Changing a minibinder at its target interface

The target was a nucleotidyl transferase AbiEii/AbiGii toxin family protein from Bacteria candidate phyla.

Target sequence: MEQSKTADGIKIDSLLDIAVNKTFTIYQKPRGRDFIDLYLIIKEKEWSFTDLRKKARSKFETHMDPLQMAKQLLEADIVVDYPRMLLPLEPKIWQDFWKQEAAKLKNEALV

Starting minibinder sequence: SLEKKIKRKARALVKLIKKSGIPIEDEKELLKEAEKMLRRYAKKNPKKAKKFLNVDVDEDDVSKIKLPEEEDLDSDDVQAYFIYKQALNQ

In silico complex, binder last:
């Protein structure tokens, strides 16, 4: 169970909190950097987007419709406003990742 | 003095990337981003940042440089953090 950081020094994983926040941001109004940053976190930590969506739903007390989220993830292919790339990461790599996640969500919604 | 230490550590971080073989498109921009990351670190946790910035890094052996802890990472520095982490793993 994750805990919010408190004044008494109980600490949460800041990278997990960043990932959860970016998951919710993507549902609302993503920037190009959000797709890139969240991709990097997921690959490094081997966290699942499904788990991040569950945590975001709990934290923000907001249902995130799977088909609407899939629509938002497909924006990764068309965003042009992502920040300067410090890494020589081919855009197709993270764009394809999000396309695959969108496909998973569409399949979940068909049941 | 703090600013001077930030700039020195930022140059060491950029040198780490250069030694790792990771292609650098714009070294001046990478240096600016390293400085921004260290300034955000100093703002978020001044005590840890001061300790981190006071550690001298041998410019000939930047592989021993340590990164700010993940718990102190600013949401604006995710990409920068991972590029340095990748460079350290080379």
């Amino acid at each position: 169970m994750e805990q919010s950081k408190t004044a008494d020094g109980i600490k949460i994983d800041s990278l997990l909190d960043i990932a959860v926040n970016k998951t919710f941001t993507i549902y609302q109004k993503p920037r190009g950097r959000d797709f890139i940053d969240l991709y990097l976190i997921i690959k490094e930590k081997e966290w699942s987007f499904t788990d991040l969506r569950k945590k975001a739903r709990s934290k923000f007390e907001t249902h995130m419709d799977p088909l609407q989220m899939a629509k938002q993830l497909l924006e990764a292919d068309i965003v042009v406003d992502y920040p300067r790339m410090l890494l020589p990461l081919e855009p197709k790599i993270w764009q394809d990742f999000w396309k695959q996640e969108a496909a998973k969500l569409k399949n979940e919604a068909l049941v | 003095s703090l600013e001077k230490k930030i700039k020195r550590k930022a140059r060491a971080l950029v040198k780490l990337i250069k030694k790792s073989g990771i292609p650098i498109e714009d070294e001046k921009e990478l240096l600016k981003e390293a400085e921004k990351m260290l300034r955000r670190y100093a703002k978020k946790n001044p005590k840890k940042a001061k300790k981190f910035l006071n550690v001298d890094v041998d410019e000939d052996d930047v592989s021993k440089i340590k990164l700010p802890e993940e718990e102190d990472l600013d949401s604006d520095d995710v990409q920068a953090y991972f590029i340095y982490k990748q460079a350290l793993n080379q």

All structures and effects below were computed, by comparing predicted interfaces, and none was measured.

Step 1. As far as binding the target went, I22->L was predicted to be about neutral. The binder's loop residue I22 had rested against target P88, whereas leucine found no lasting partner, and binder E29 lost its salt bridge to target R84. Neither contact seemed essential in this setting, and the starting design was retained.

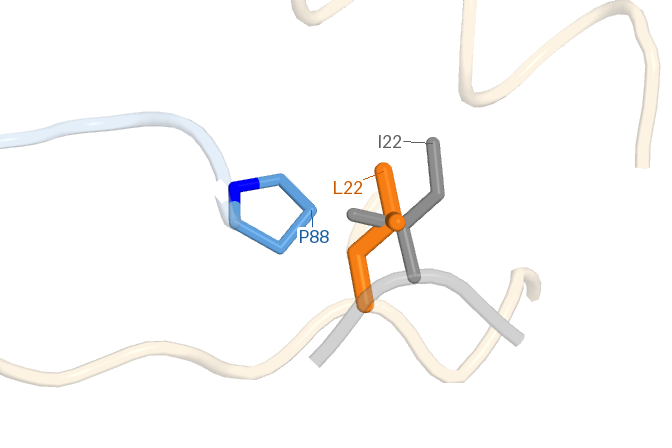
I22->L beside target P88, with the old side chain in gray, the new one in orange and the target in blue. The close-ups each come from a single predicted structure, whose polar contacts are dashed; only those that persist from model to model count as bonds in the text.

Step 2. The thing to know about K48->F is that it weakened the predicted interaction. Neither side chain at this position in the binder's third helix kept contact with the target. Elsewhere, binder E29 traded its salt bridge with target R84 for contact with target L86, but that bridge had gone at little cost in step 1, so the cause remained unclear. The change was dropped.

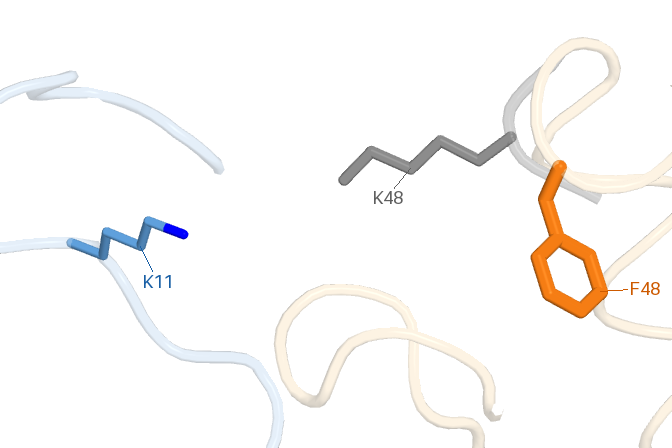
K48->F, shown with target K11.

Step 3. When E29->D, E71->A and Q79->L were introduced, predicted binding was greatly weakened, and they were discarded. The variant could not be placed reliably on the target. Binder E29 had paired with target R84, and binder E71 had touched target K11. Q79, in the binder's fourth helix, had lain against target L40, M85 and L86 and hydrogen-bonded to the backbone of L86 and L87. A leucine side chain cannot make such bonds, which may have contributed.

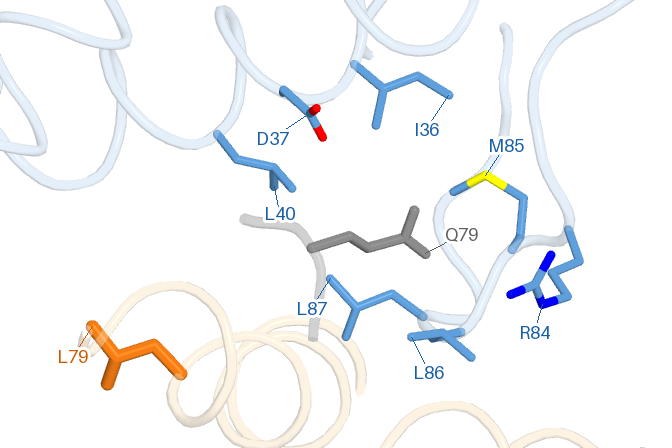
Q79->L overlaid on the earlier pose, near target L40, M85, L86 and L87.

Step 4. What E70->N produced was much weaker predicted binding, so glutamate stayed. In a binder loop, E70 had formed a salt bridge with target K45 while sitting near the similarly charged target D13. Asparagine is shorter and uncharged, and with it no dependable complex emerged. Because the change came alone, it suggested that glutamate's reach, charge or both outweighed any repulsion from D13.

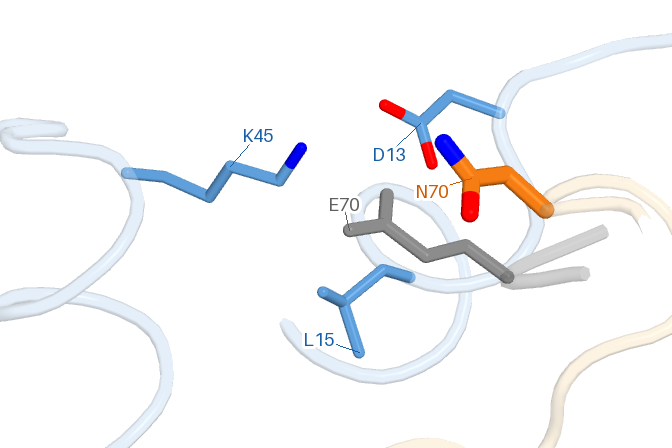
E70->N overlaid on the earlier pose, near target D13, L15 and K45.

Step 5. Relative to the best design so far, A42->V, E70->D and Q79->I seemed to strongly disfavor the modelled complex, and were rejected. No clear binding arrangement remained. A42, in the binder's second helix, had made no regular target contact. Aspartate kept the charge at binder position 70 with less reach, while isoleucine at 79 lacked the amide that had bonded to the target backbone. Their effects could not be separated.

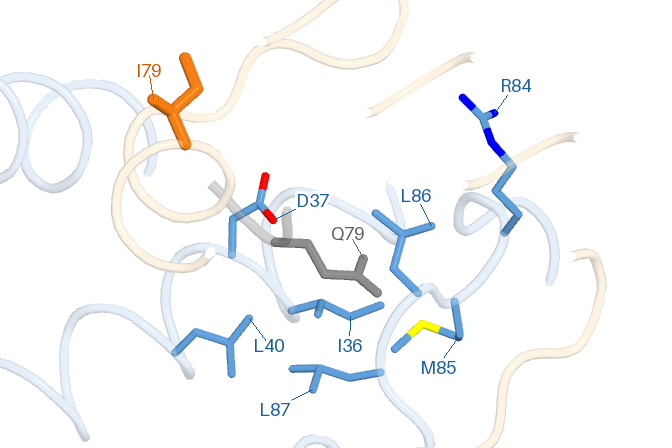
Q79->I overlaid on the earlier pose, near target L40, M85, L86 and L87.

Step 6. Our calculations indicated that E33->D, E70->H and F82->I disfavored complex formation, and they were not kept. Binder D33 preserved the contacts with target R84 and L86. Binder H70 hydrogen-bonded to target D13, and both it and E71 gained backbone hydrogen bonds with target S14. In the binder's fourth helix, I82 still met target L40, I41 and E44 but no longer reached L15. New hydrogen bonds thus did not guarantee a better design.

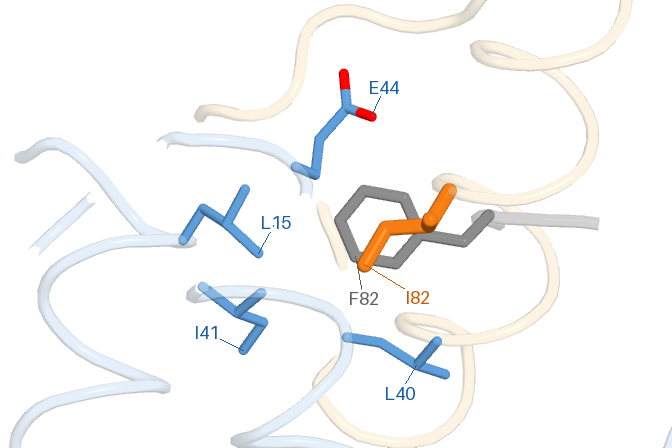
F82->I among target L15, L40, I41 and E44.

Step 7. For predicted binding, E33->D, E70->I and D76->N were highly detrimental, and were set aside. The binder's placement became uncertain. Two of the changes removed loop carboxylates that had formed salt bridges, binder E70 with target K45 and binder D76 with target R33. Losing these was a plausible cause, as D33 had been compatible with a defined complex in step 6.

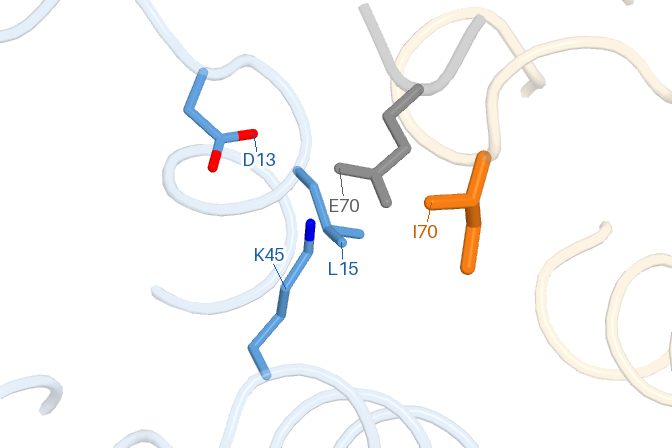
E70->I near target D13, L15 and K45.

Step 8. The point about L30->K, E71->L, L73->Y and A80->V is that they sharply weakened the predicted interaction, and none was kept. With no trustworthy complex, only the old contacts offered clues. Lysine put a charge where binder L30 had met the hydrophobic target L86, and leucine removed an acid beside target K11. Binder L73 had only grazed target S14, L15 and I18, as binder A80 had target L86, and larger side chains might have crowded them.

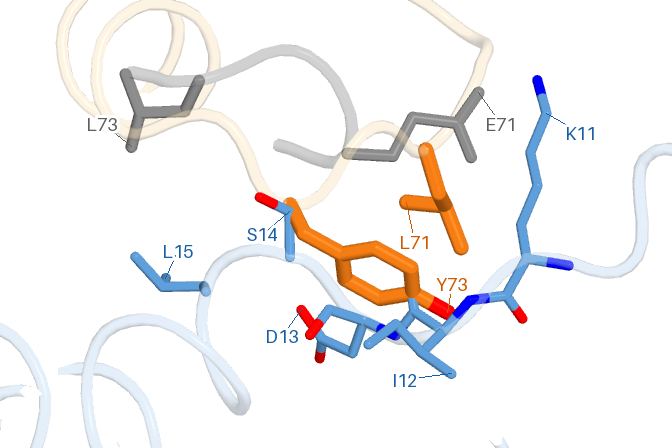
L73->Y and E71->L overlaid on the earlier pose, along target K11 to L15.

Step 9. When L30->F, E33->D, K44->E and Q86->R were introduced, modelled binding fell steeply, leaving the starting design in place. The variant had no well-defined position on the target. Binder L30 and E33 had both leaned on target L86, with E33 also bridging to target R84, so resizing both may have spoiled that fit. Binder K44 and Q86 had merely brushed target S14 and L87, respectively.

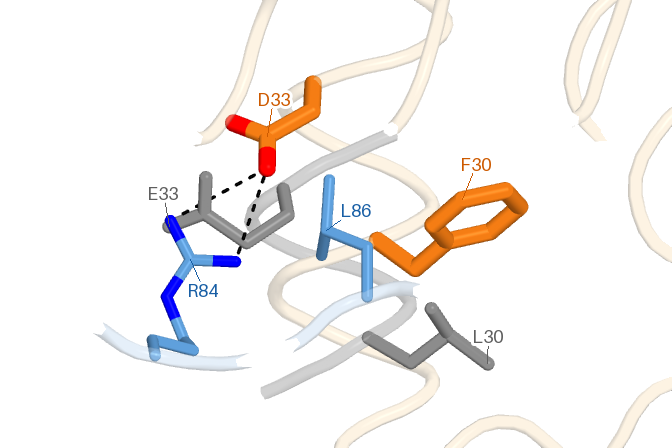
E33->D and L30->F beside target R84 and L86.

Step 10. What E29->D, F82->L, I83->V and Q86->R produced was tighter predicted binding, and all four were carried forward. Binder D29 kept the salt bridge to target R84. In the binder's fourth helix, L82 held target L40, I41 and E44 but gave up L15, V83 held target L87 but gave up L86, and R86 stayed peripheral. Binder K85 lost its salt bridge to target E44, while binder E25 gained a backbone-to-backbone hydrogen bond with target L86. Smaller side chains may have let the two loops meet, though no single change could be credited.

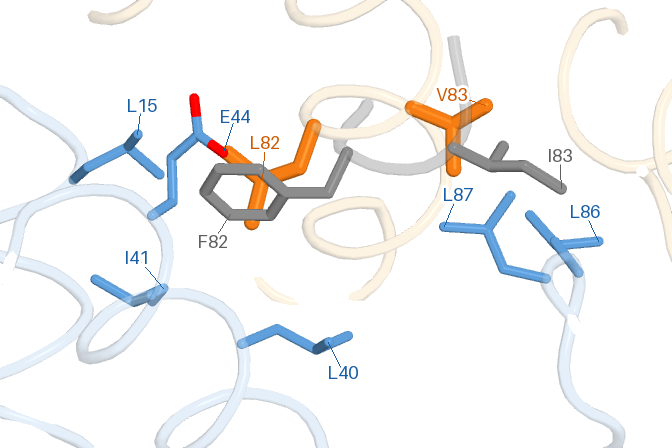
F82->L and I83->V with target L15, L40, I41, E44, L86 and L87.

Step 11. Against the best design so far, I24->D, E70->D, L73->D and L82->F appeared to strongly disfavor the predicted complex, and were dropped. None of the new loop aspartates engaged the target, so binder position 70 lost target S14 and L15, and position 73 lost target I18. Binder F82 additionally reached target L87, but the binder shifted and its E25 backbone bond disappeared. Charge near hydrophobic target residues was probably part of the cost.

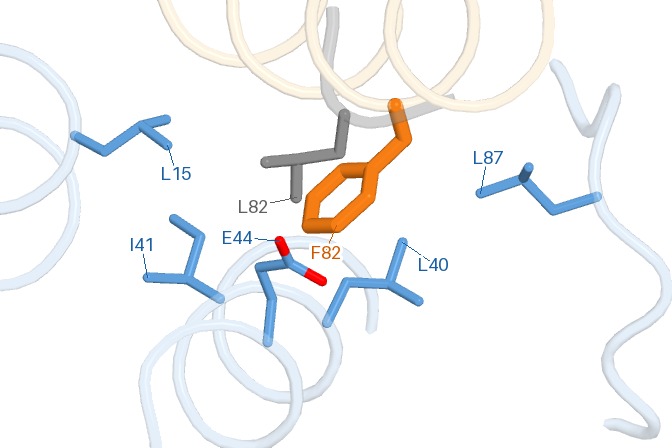
L82->F among target L15, L40, I41, E44 and L87.

Step 12. The calculations indicated that E70->F, E71->R, V78->P and R86->K heavily disfavored complex formation, and they were rejected. Binder F70 and K86 held no target contact, and R71 only skimmed target K11. Binder P78 kept target D37 and I41 but lost I18. Proline lacks a backbone NH and may have distorted the approach to the fourth helix, since binder L73 also left target I18 and binder D76 lost its salt bridge to target R33.

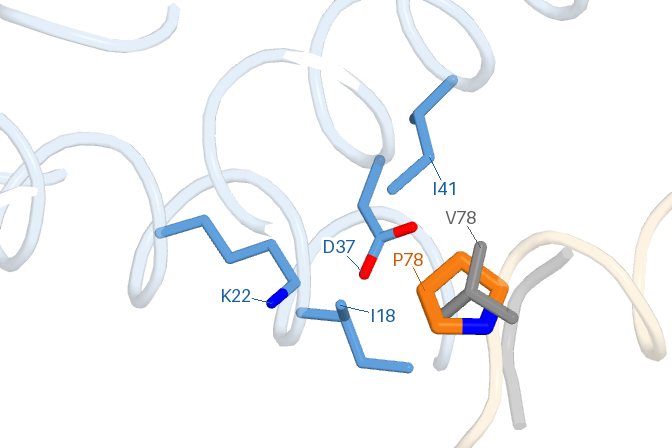
V78->P near target I18, K22, D37 and I41.

Step 13. As far as predicted binding went, I22->L, K44->R and Y84->F were beneficial, and they joined the best design so far. Binder position 22 lightly touched target L87 before and after, positions 44 and 84 had no persistent target partner, and binder E71 lost contact with target K11. The contacts did not explain the gain.

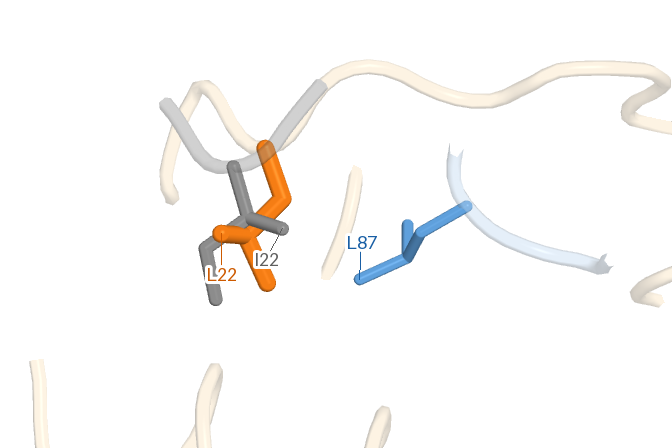
I22->L beside target L87.

Step 14. The thing to know about I17->V is that it strengthened the predicted interaction, and it was kept. Neither residue at this site in the binder's first helix maintained contact with the target. However, binder L22 now settled against target L87, and binder E25 against target M85. Trimming one carbon probably acted indirectly, letting the following loop fit the target more closely.

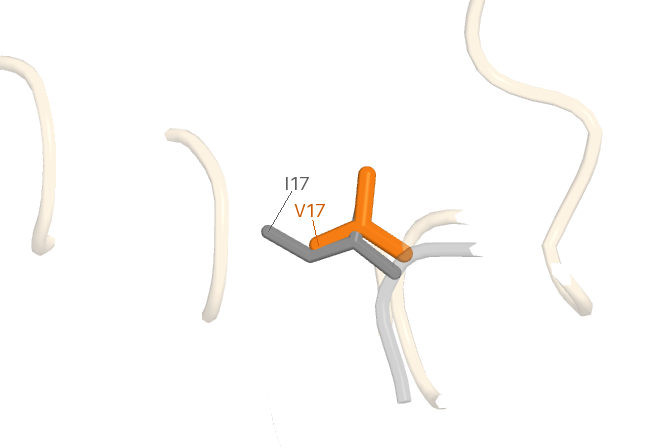
I17->V, with no target residue near enough to be drawn.

Step 15. When D29->E, R44->K, S75->D and L82->F entered the best design so far, predicted binding was weakened, and they were discarded. Binder E29 added packing against target R84, and binder F82 regained target L15, while binder K44 remained disengaged. Binder D75 still touched target I18, but binder V78 no longer did. A carboxylate beside that hydrophobic residue, or the larger ring at 82, may have offset the added contacts.

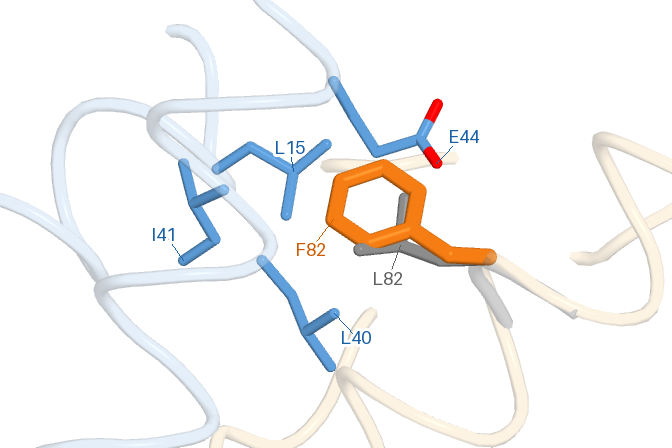
L82->F with target L15, L40, I41 and E44.

Step 16. What L22->Y, I24->M, S75->L and Q79->I gave was far weaker predicted binding, and none was retained. No convincing complex formed. Larger residues replaced binder L22 against target L87 and binder S75 against target I18, while binder I24 had been marginal. As in steps 3 and 5, losing the Q79 hydrogen bond to the backbone of target L86 was a likely contributor, although other changes accompanied it each time.

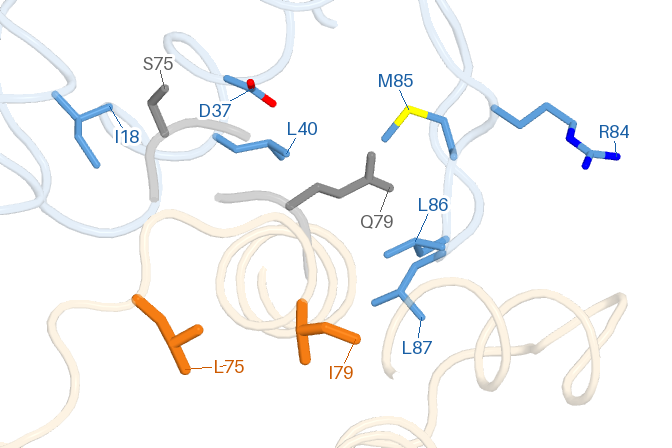
Q79->I and S75->L overlaid on the earlier pose, near target I18, L40, M85 and L86.

Step 17. Relative to the best design so far, L22->I, D29->E, K66->P and L82->F seemed to greatly disfavor the modelled complex, and were dropped. Binder F82 reached target L15, binder Q79 gained a bond to the backbone of target L87, and binder P66 stayed out of contact. However, binder I22 loosened from target L87, binder E29 made no salt bridge to target R84, and binder E25 lost target M85 and L86, backbone bond included. This retreat from the target loop probably outweighed the gains.

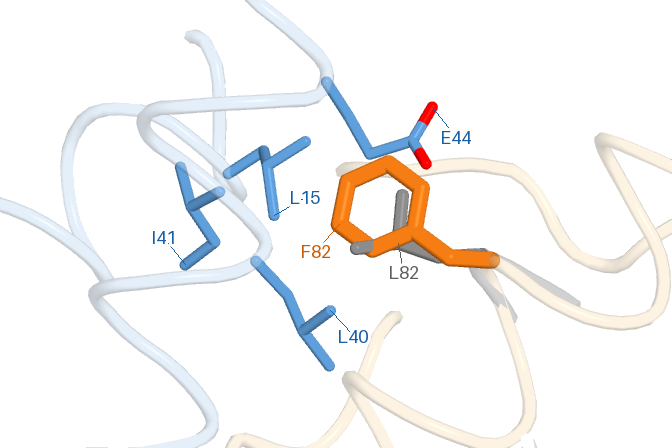
L82->F next to target L15, L40, I41 and E44.

Step 18. Our calculations indicated that L73->N strongly disfavored complex formation, so leucine stayed. The binder's loop residue L73 had nestled against target L15 and I18, whereas the similarly sized but polar asparagine held neither. Binder E70 also lost its backbone hydrogen bond with target S14. This lone change suggested that L73 anchored its loop on the hydrophobic face of the target helix.

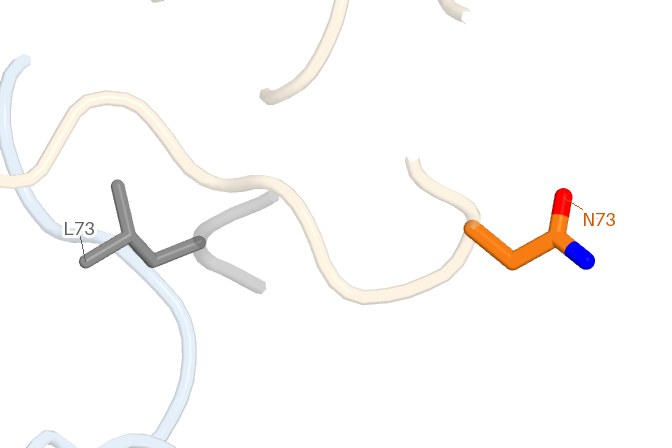
L73->N with the old binder overlaid on the new pose and no target residue near enough to be drawn.

Step 19. The point about L22->D is that it weakened the predicted interaction, and it was not kept. The binder's aspartate still lay against target L87, as leucine had. The contact survived, but presumably at a price, because a carboxylate gives up favorable contact with water and gets little back from a hydrocarbon side chain.

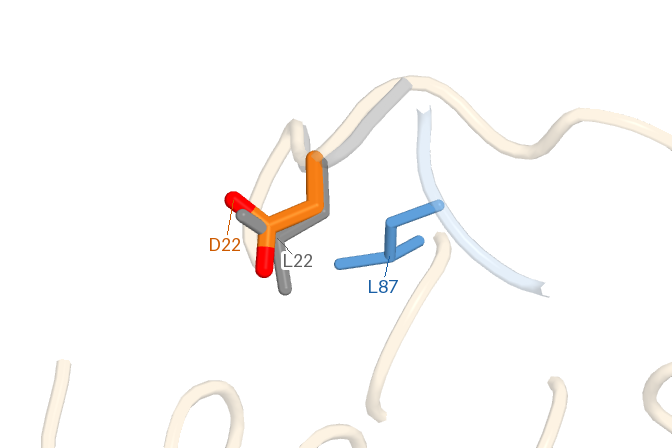
L22->D beside target L87.

The best design overall came from step 14. It carried I17->V, I22->L, E29->D, K44->R, F82->L, I83->V, Y84->F and Q86->R, and was predicted to bind far better than the start, with a confidently modelled interface.

Final sequence: SLEKKIKRKARALVKLVKKSGLPIEDEKDLLKEAEKMLRRYAKRNPKKAKKFLNVDVDEDDVSKIKLPEEEDLDSDDVQAYLVFKRALNQ

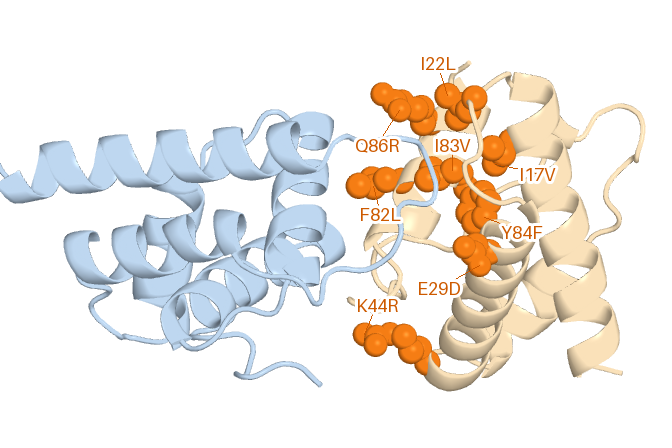
The final complex, with the target in pale blue, the binder in pale orange and side chains that differ from the start as orange spheres.

On the target's helices, the predictions favored aliphatic binder side chains: L73 against target L15 and I18, V78 against target I18, D37 and I41, and L82 against target L40, I41 and E44. They also favored glutamate at binder position 70, which met target S14, L15 and K45. Every variant replacing it fared worse. Binder D76 added a backbone hydrogen bond with target R33.

Along the target loop from R84 to P88, the predictions favored hydrogen bonds to the backbone of L86, supplied by the binder's Q79 amide and E25 backbone. Around these lay the binder's nonpolar L22, P23, L30 and V83, with its short acidic D29 pairing with target R84. Away from the contact surface, valine was preferred to isoleucine at binder position 17.

Single changes argued against asparagine at binder position 70 or 73, aspartate at 22 and phenylalanine at 48. Less certainly, because they came only in combinations, the predictions also favored avoiding hydrophobic replacements for Q79, proline at 78 and a return to phenylalanine at 82.